# Designing a minibinder for an oxidoreductase molybdopterin-binding domain protein

Our target is an oxidoreductase molybdopterin-binding domain-containing protein from Planctomycetia.

Target sequence: MASPPLKISGLVANAVDLTHEAMKALPAHVQVGNVNTIVPKYSGSGIKLAAILEVAQPEEGVDYIGLHGTLDDFHASIPLNVIAASAVIMYSDSEGNPLEAKDGGPYRFLIPNSAACHTDEIDECANVKFLDHIEFTSGKGFDNRPEDDEAHEALHKSQE

Starting binder: NGSAKMYELIKKNPKNLDSISLKKILSLYLASRGEEKLEKKITEKHMGKLQKELKKIAKKAKTALAYFLLLILLFEKLVEEVEEEEEEEEEEQ

Every structure and every effect on binding here is computed, and none is measured.

## Helix 5 and its neighbours

We begin with arginine in place of the binder's Thr63, leucine for Ala66, threonine for Phe68 and phenylalanine for Leu70. Together they sharply weaken predicted binding. Arg63 loses threonine's hydrogen bond to the target's Glu54, and little Thr68 only grazes the target's Ala25–Pro27 stretch, which phenylalanine covered. Either loss could matter.

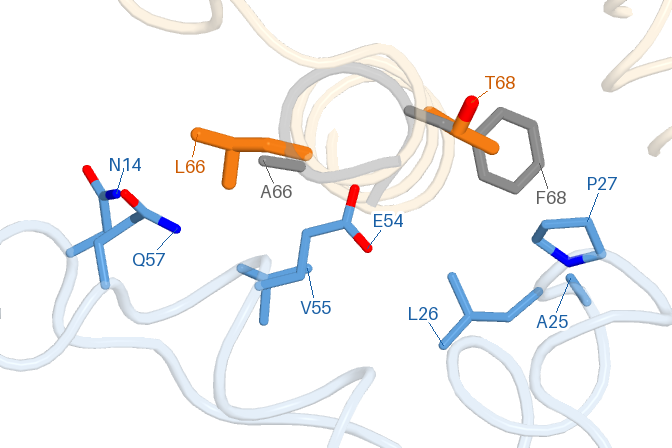
Leu66 and Thr68 near the target's Val55 and Pro27, with old side chains gray, new ones orange and target residues blue. Dashes in these pictures mark polar contacts in a single prediction; only those that persist from model to model count as bonds in the text.

The variant with tyrosine in place of Ser3, alanine for Ser32 and leucine for Phe68 is predicted to bind better, and becomes the parent, the design we build on. Tyr3 meets the target's Ala25 as serine did, but offers more surface. Leu68 retains only the target's Leu26, and position 32 makes no lasting contact. The contacts alone don't explain the gain.

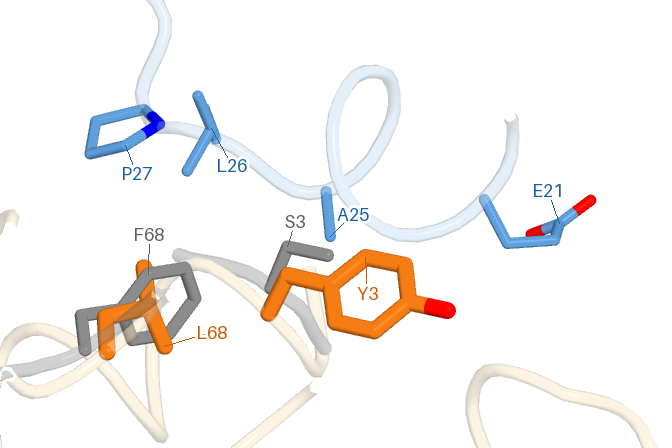
Leu68 and Tyr3 with the target's Glu21, Ala25, Leu26 and Pro27.

Now we put methionine in place of both Tyr3 and Leu65, glutamine for Ala66 and isoleucine for Glu76. What follows is a large predicted impairment. The model cannot place the binder reliably, so we know only what was put at risk, including nonpolar packing on the target's Val55 and a hydrogen bond to its Thr19.

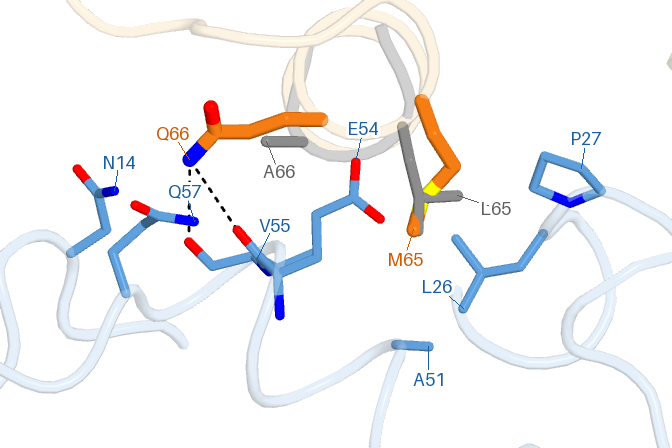
Met65 and Gln66 with the target's Pro27, Ala51, Glu54 and Val55.

## The face around the target's Thr19, Glu21 and Ala22

For serine in place of Asn1, phenylalanine for Leu68, asparagine for Leu70 and glutamine for Glu76, the model returns essentially unaltered binding, so the parent stays. Neutral Gln76 hydrogen-bonds to the target's Glu21 as well as its Thr19, and the binder's Tyr3 and Tyr29 also bond to Glu21. Lost contacts with the target's Val16 and Gln57 may offset this.

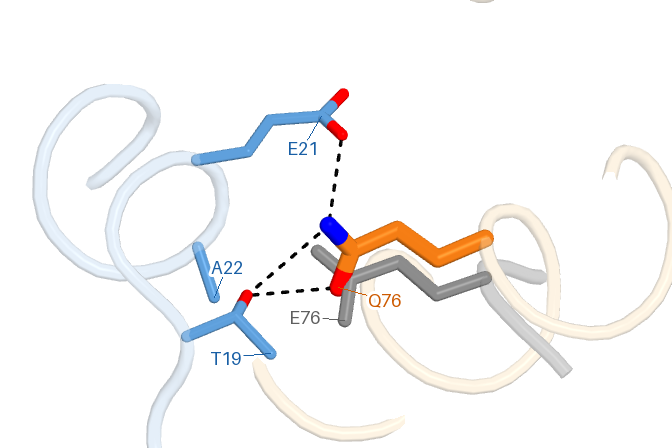
Gln76 beside the target's Thr19, Glu21 and Ala22.

Asparagine in place of Arg33, valine for Ala66, methionine for Leu68 and isoleucine for Glu76 are classed together as strongly lowering predicted affinity. Short Asn33 no longer reaches the target's Glu21. Ile76 rests on the target's Glu21 and Ala22 but cannot hydrogen-bond to its Thr19, suggesting that nonpolar bulk is a poor substitute here.

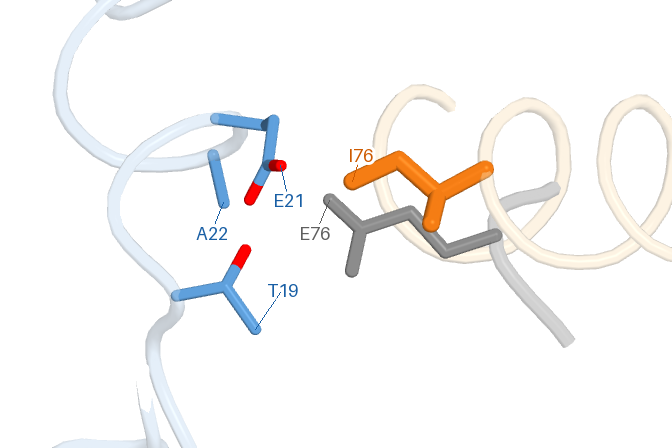
Ile76 beside the target's Thr19, Glu21 and Ala22.

From what the model says, leucine in place of Tyr7, lysine for Arg33, valine for Ile72 and methionine for Leu73 likely diminish binding severely. In the parent these binder residues meet the target's Pro27 and His29, Glu21, Ala22 and Val16, respectively. The mutations look fairly conservative, yet no dependable complex emerges to tell us which matters.

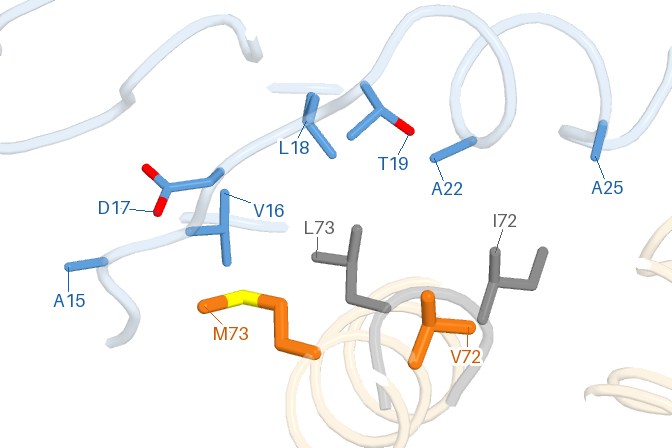
Met73 and Val72 with the target's Val16, Leu18 and Ala22.

## The patch between the target's Pro27 and Gln57

Glutamate in place of Tyr3, asparagine for Arg33, methionine for Leu65 and histidine for Leu68 greatly weaken computed binding. Met65 adds contact with the target's Leu26, and His68 bonds to the backbone of its Ala25. But Asn33 scarcely reaches the target's Glu21, and Glu3 brings a negative charge to that neighbourhood, which may outweigh the additions.

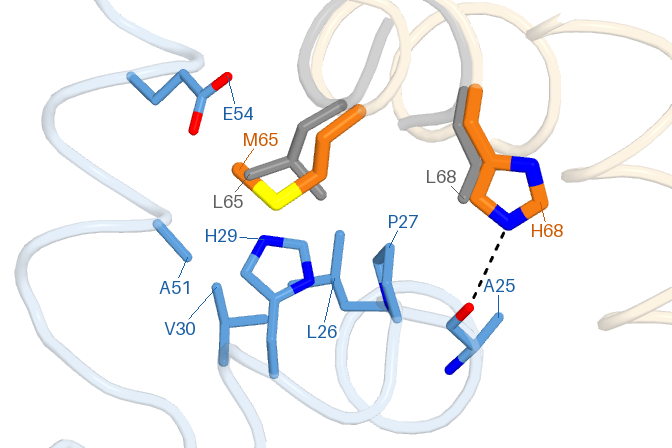
Met65 and His68 with the target's Ala25, Leu26, Pro27 and Val30.

The variant with glutamate in place of Lys62, isoleucine for Ala66 and glutamine for Leu70 is expected to bind far worse, and is dropped. Ile66 spreads from the target's Val55 onto its Glu54 and Gln57, while binder positions 60 and 62 both lose backbone hydrogen bonds to Gln57. Perhaps the larger side chain props this end of the interface open.

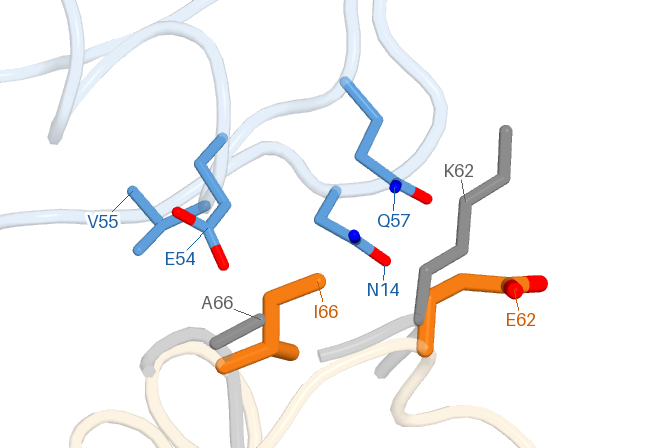
Ile66 and Glu62 with the target's Glu54, Val55 and Gln57.

Next the binder receives asparagine in place of Thr63, methionine for Leu65, valine for Leu69 and glutamine for Glu76. The predicted result is enhanced binding, and this becomes the parent. Asn63, in the loop before helix 5, bonds to the backbone of the target's Glu54. Flexible Met65 extends its packing to the target's Leu26 and Val55, possibly using room left by the smaller Val69, which gives up Leu26 and Ala22 but keeps Leu18 and Val55.

Meanwhile the binder's Gln76, Tyr3 and Tyr29 all hydrogen-bond to the target's Glu21, and Arg33 forms a salt bridge with it. Met65 and Gln76 have each appeared without a gain, so the credit belongs to the combination.

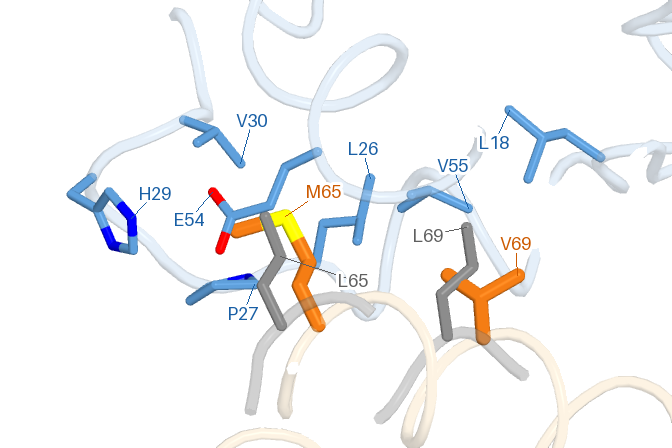
Met65 and Val69 with the target's Leu18, Leu26, Val30 and Val55.

## The two ends of the helix 5 contact

With asparagine in place of Arg33, histidine for Lys62, asparagine for Ile72 and glutamate for Gln76, the model reports heavily impaired binding. The salt bridge to the target's Glu21 goes, as does Tyr3's bond to it, and Glu76 sets a like charge next door. Polar Asn72 also abandons the target's Ala22. Both charge pairing and packing seem to suffer.

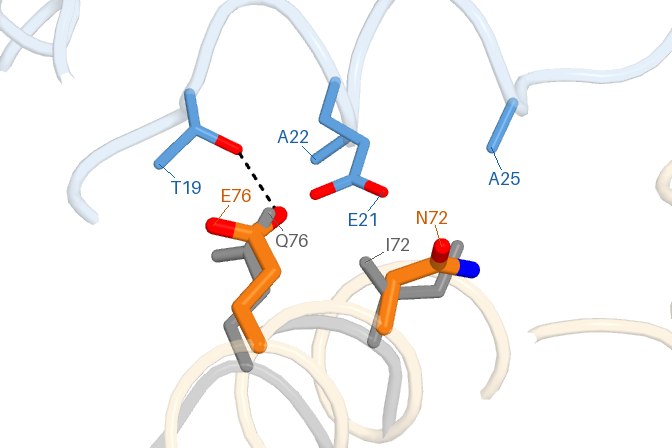
Glu76 and Asn72 with the target's Thr19, Glu21, Ala22 and Ala25.

The variant carrying arginine in place of Lys62, isoleucine for Leu68, leucine for Ile72 and valine for Gln76 is marked as much lower in predicted affinity. Val76 cannot hydrogen-bond through its side chain, and Tyr3 and Tyr29 lose their bonds to the target's Glu21. Leu72 moves from the target's Ala22 to its Ala25 and Leu26, suggesting a shifted binder.

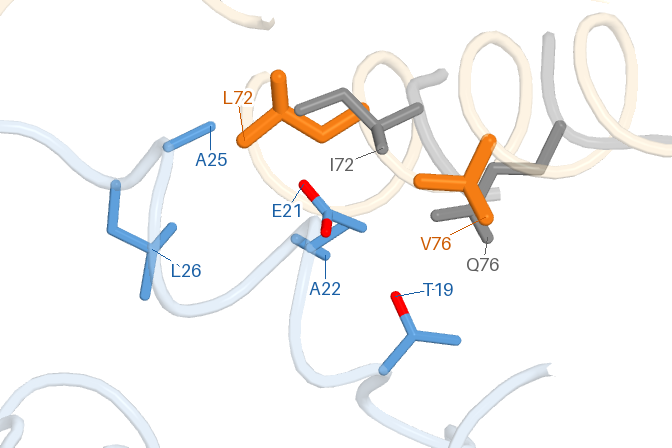
Val76 and Leu72 with the target's Thr19, Glu21, Ala22 and Leu26.

According to the model, tyrosine in place of both Lys62 and Asn63, with leucine for Ile72, likely diminishes binding a great deal. Both tyrosines make backbone hydrogen bonds to the target's Gln57. However, position 63 loses its bond to the target's Glu54, Tyr29 leaves the target's Glu21, and Gln76 no longer bonds to its Thr19. Gains at one end may come at the other's expense.

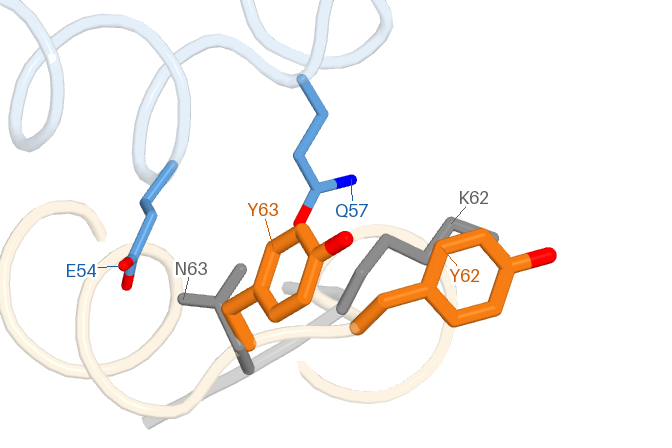
Tyr63 and Tyr62 with the target's Glu54 and Gln57.

Aspartate in place of Tyr3, phenylalanine for both Leu68 and Gln76, and valine for Ile72 weaken predicted binding. Val72 still sits on the target's Ala22 and Phe76 lies against its Glu21, but the hydrogen bonds from binder positions 3 and 76 are gone. The retained packing may be why this setback is less severe than the others.

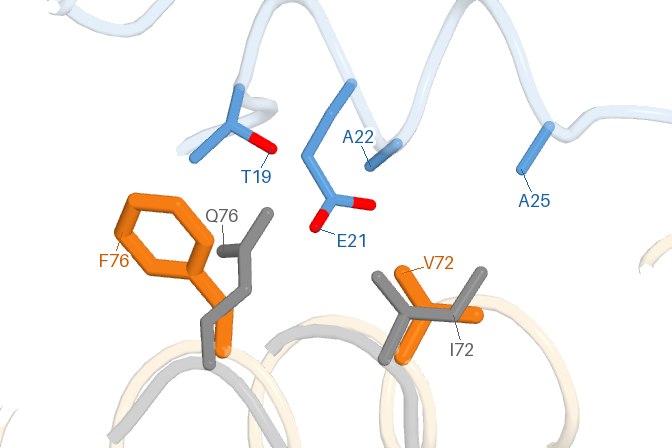
Phe76 and Val72 with the target's Thr19, Glu21 and Ala22.

## The nonpolar centre and its polar rim

The variant with glutamine in place of Arg33, serine for both Ala66 and Gln76, and asparagine for Leu68 is predicted to bind much worse. Gln33 trades the salt bridge to the target's Glu21 for a neutral hydrogen bond. Ser76 appears too short to bond to the target's Thr19 or Glu21, and Ser66 puts a hydroxyl against its nonpolar Val55.

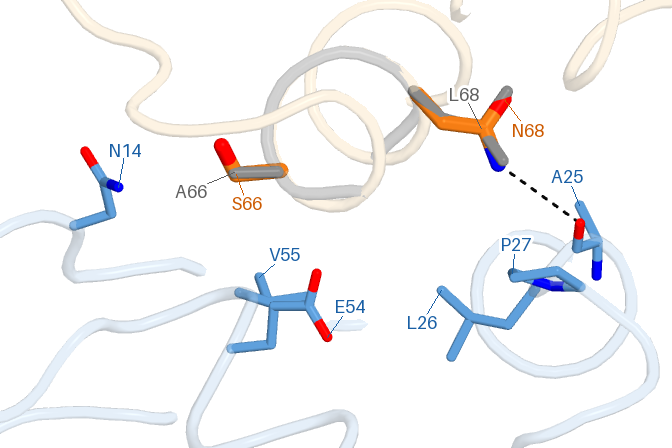
Ser66 and Asn68 with the target's Ala25, Leu26 and Val55.

We change the binder with aspartate in place of Tyr7, glutamate for both Arg33 and Lys62, and phenylalanine for Met65. Computed binding falls steeply, and the binder's position becomes uncertain. Plausibly Glu33 repels the target's Glu21, or rigid Phe65 cannot follow the surface that methionine fitted.

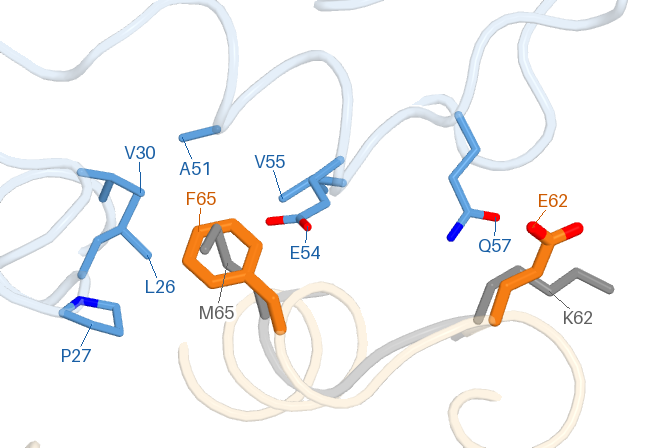
Phe65 and Glu62 with the target's Leu26, Pro27, Glu54 and Gln57.

For glutamate in place of Tyr29, asparagine for Lys60, glycine for Ala66 and valine for Leu68, the model gives badly impaired binding and no trustworthy complex. Glu29 replaces a hydrogen-bond donor to the target's Glu21 with a like charge. Gly66 removes the methyl group that met the target's Val55 and may loosen helix 5.

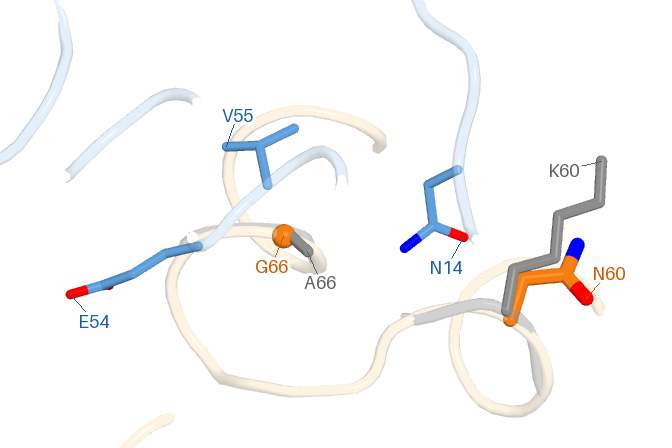
Gly66 and Asn60 with the target's Asn14, Glu54 and Val55.

Phenylalanine in place of Tyr3, glutamine for Arg33, arginine for Leu68 and glutamate for Gln76 rate as strongly affinity-lowering in the prediction. With no reliable arrangement to inspect, we can only infer why: the target's Glu21 is deprived of a hydroxyl partner and a positive charge, and is offered another acid.

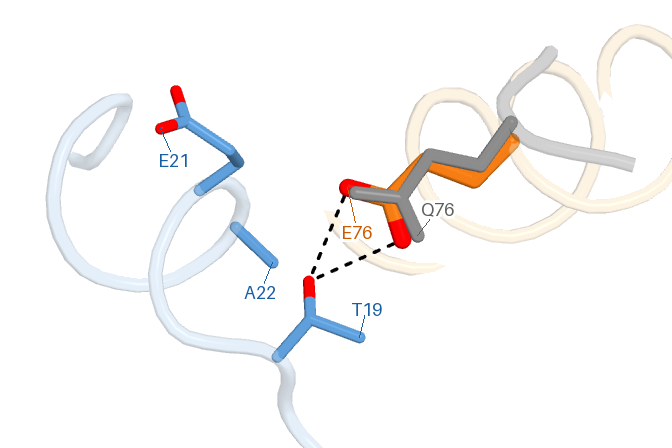
Glu76 beside the target's Thr19, Glu21 and Ala22.

## What this target wants

The best design carries Tyr3, Ala32 and Leu68 from one improvement, and Asn63, Met65, Val69 and Gln76 from the other. It is predicted to bind better than the starting binder, with a confidently modelled interface.

Final binder: NGYAKMYELIKKNPKNLDSISLKKILSLYLAARGEEKLEKKITEKHMGKLQKELKKIAKKAKNAMAYLVLLILLFQKLVEEVEEEEEEEEEEQ

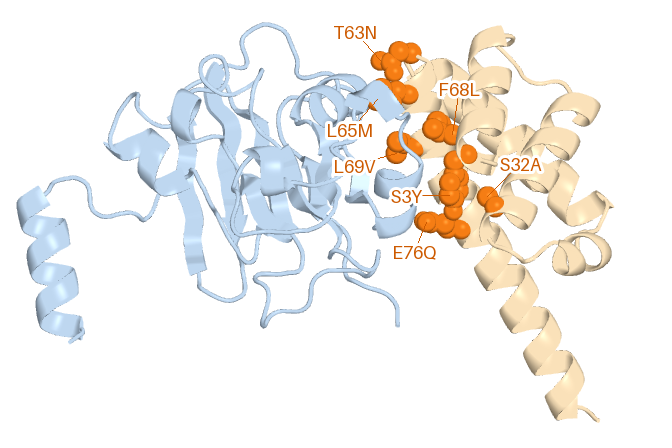
The final complex, with the target pale blue, the binder pale orange and side chains that differ from the start as orange spheres.

Because mutations always came in groups, these lessons are inferences. The predictions favor surrounding the target's Glu21 with hydrogen-bond donors and a positive charge: the binder's Tyr3, Tyr29, Arg33 and Gln76, the last also bonding to the target's Thr19.

Along helix 5 they favor modest nonpolar side chains: flexible Met65 across the target's Leu26, Pro27, Val30, Ala51 and Val55, Ala66 on its Val55, Val69 on its Leu18 and Val55, and Ile72 on its Ala22. At the edges, the binder's Tyr7 covers the target's Pro27, Lys62 rests on its Gln57, and the small amide of Asn63 bonds to its Glu54 backbone.

They disfavor acids near the target's Glu21, and side chains at binder position 76 that are nonpolar or too short to hydrogen-bond. Every variant that replaced the binder's Arg33, Lys62, Ala66 or Ile72 was predicted to bind worse, even when it made new contacts elsewhere.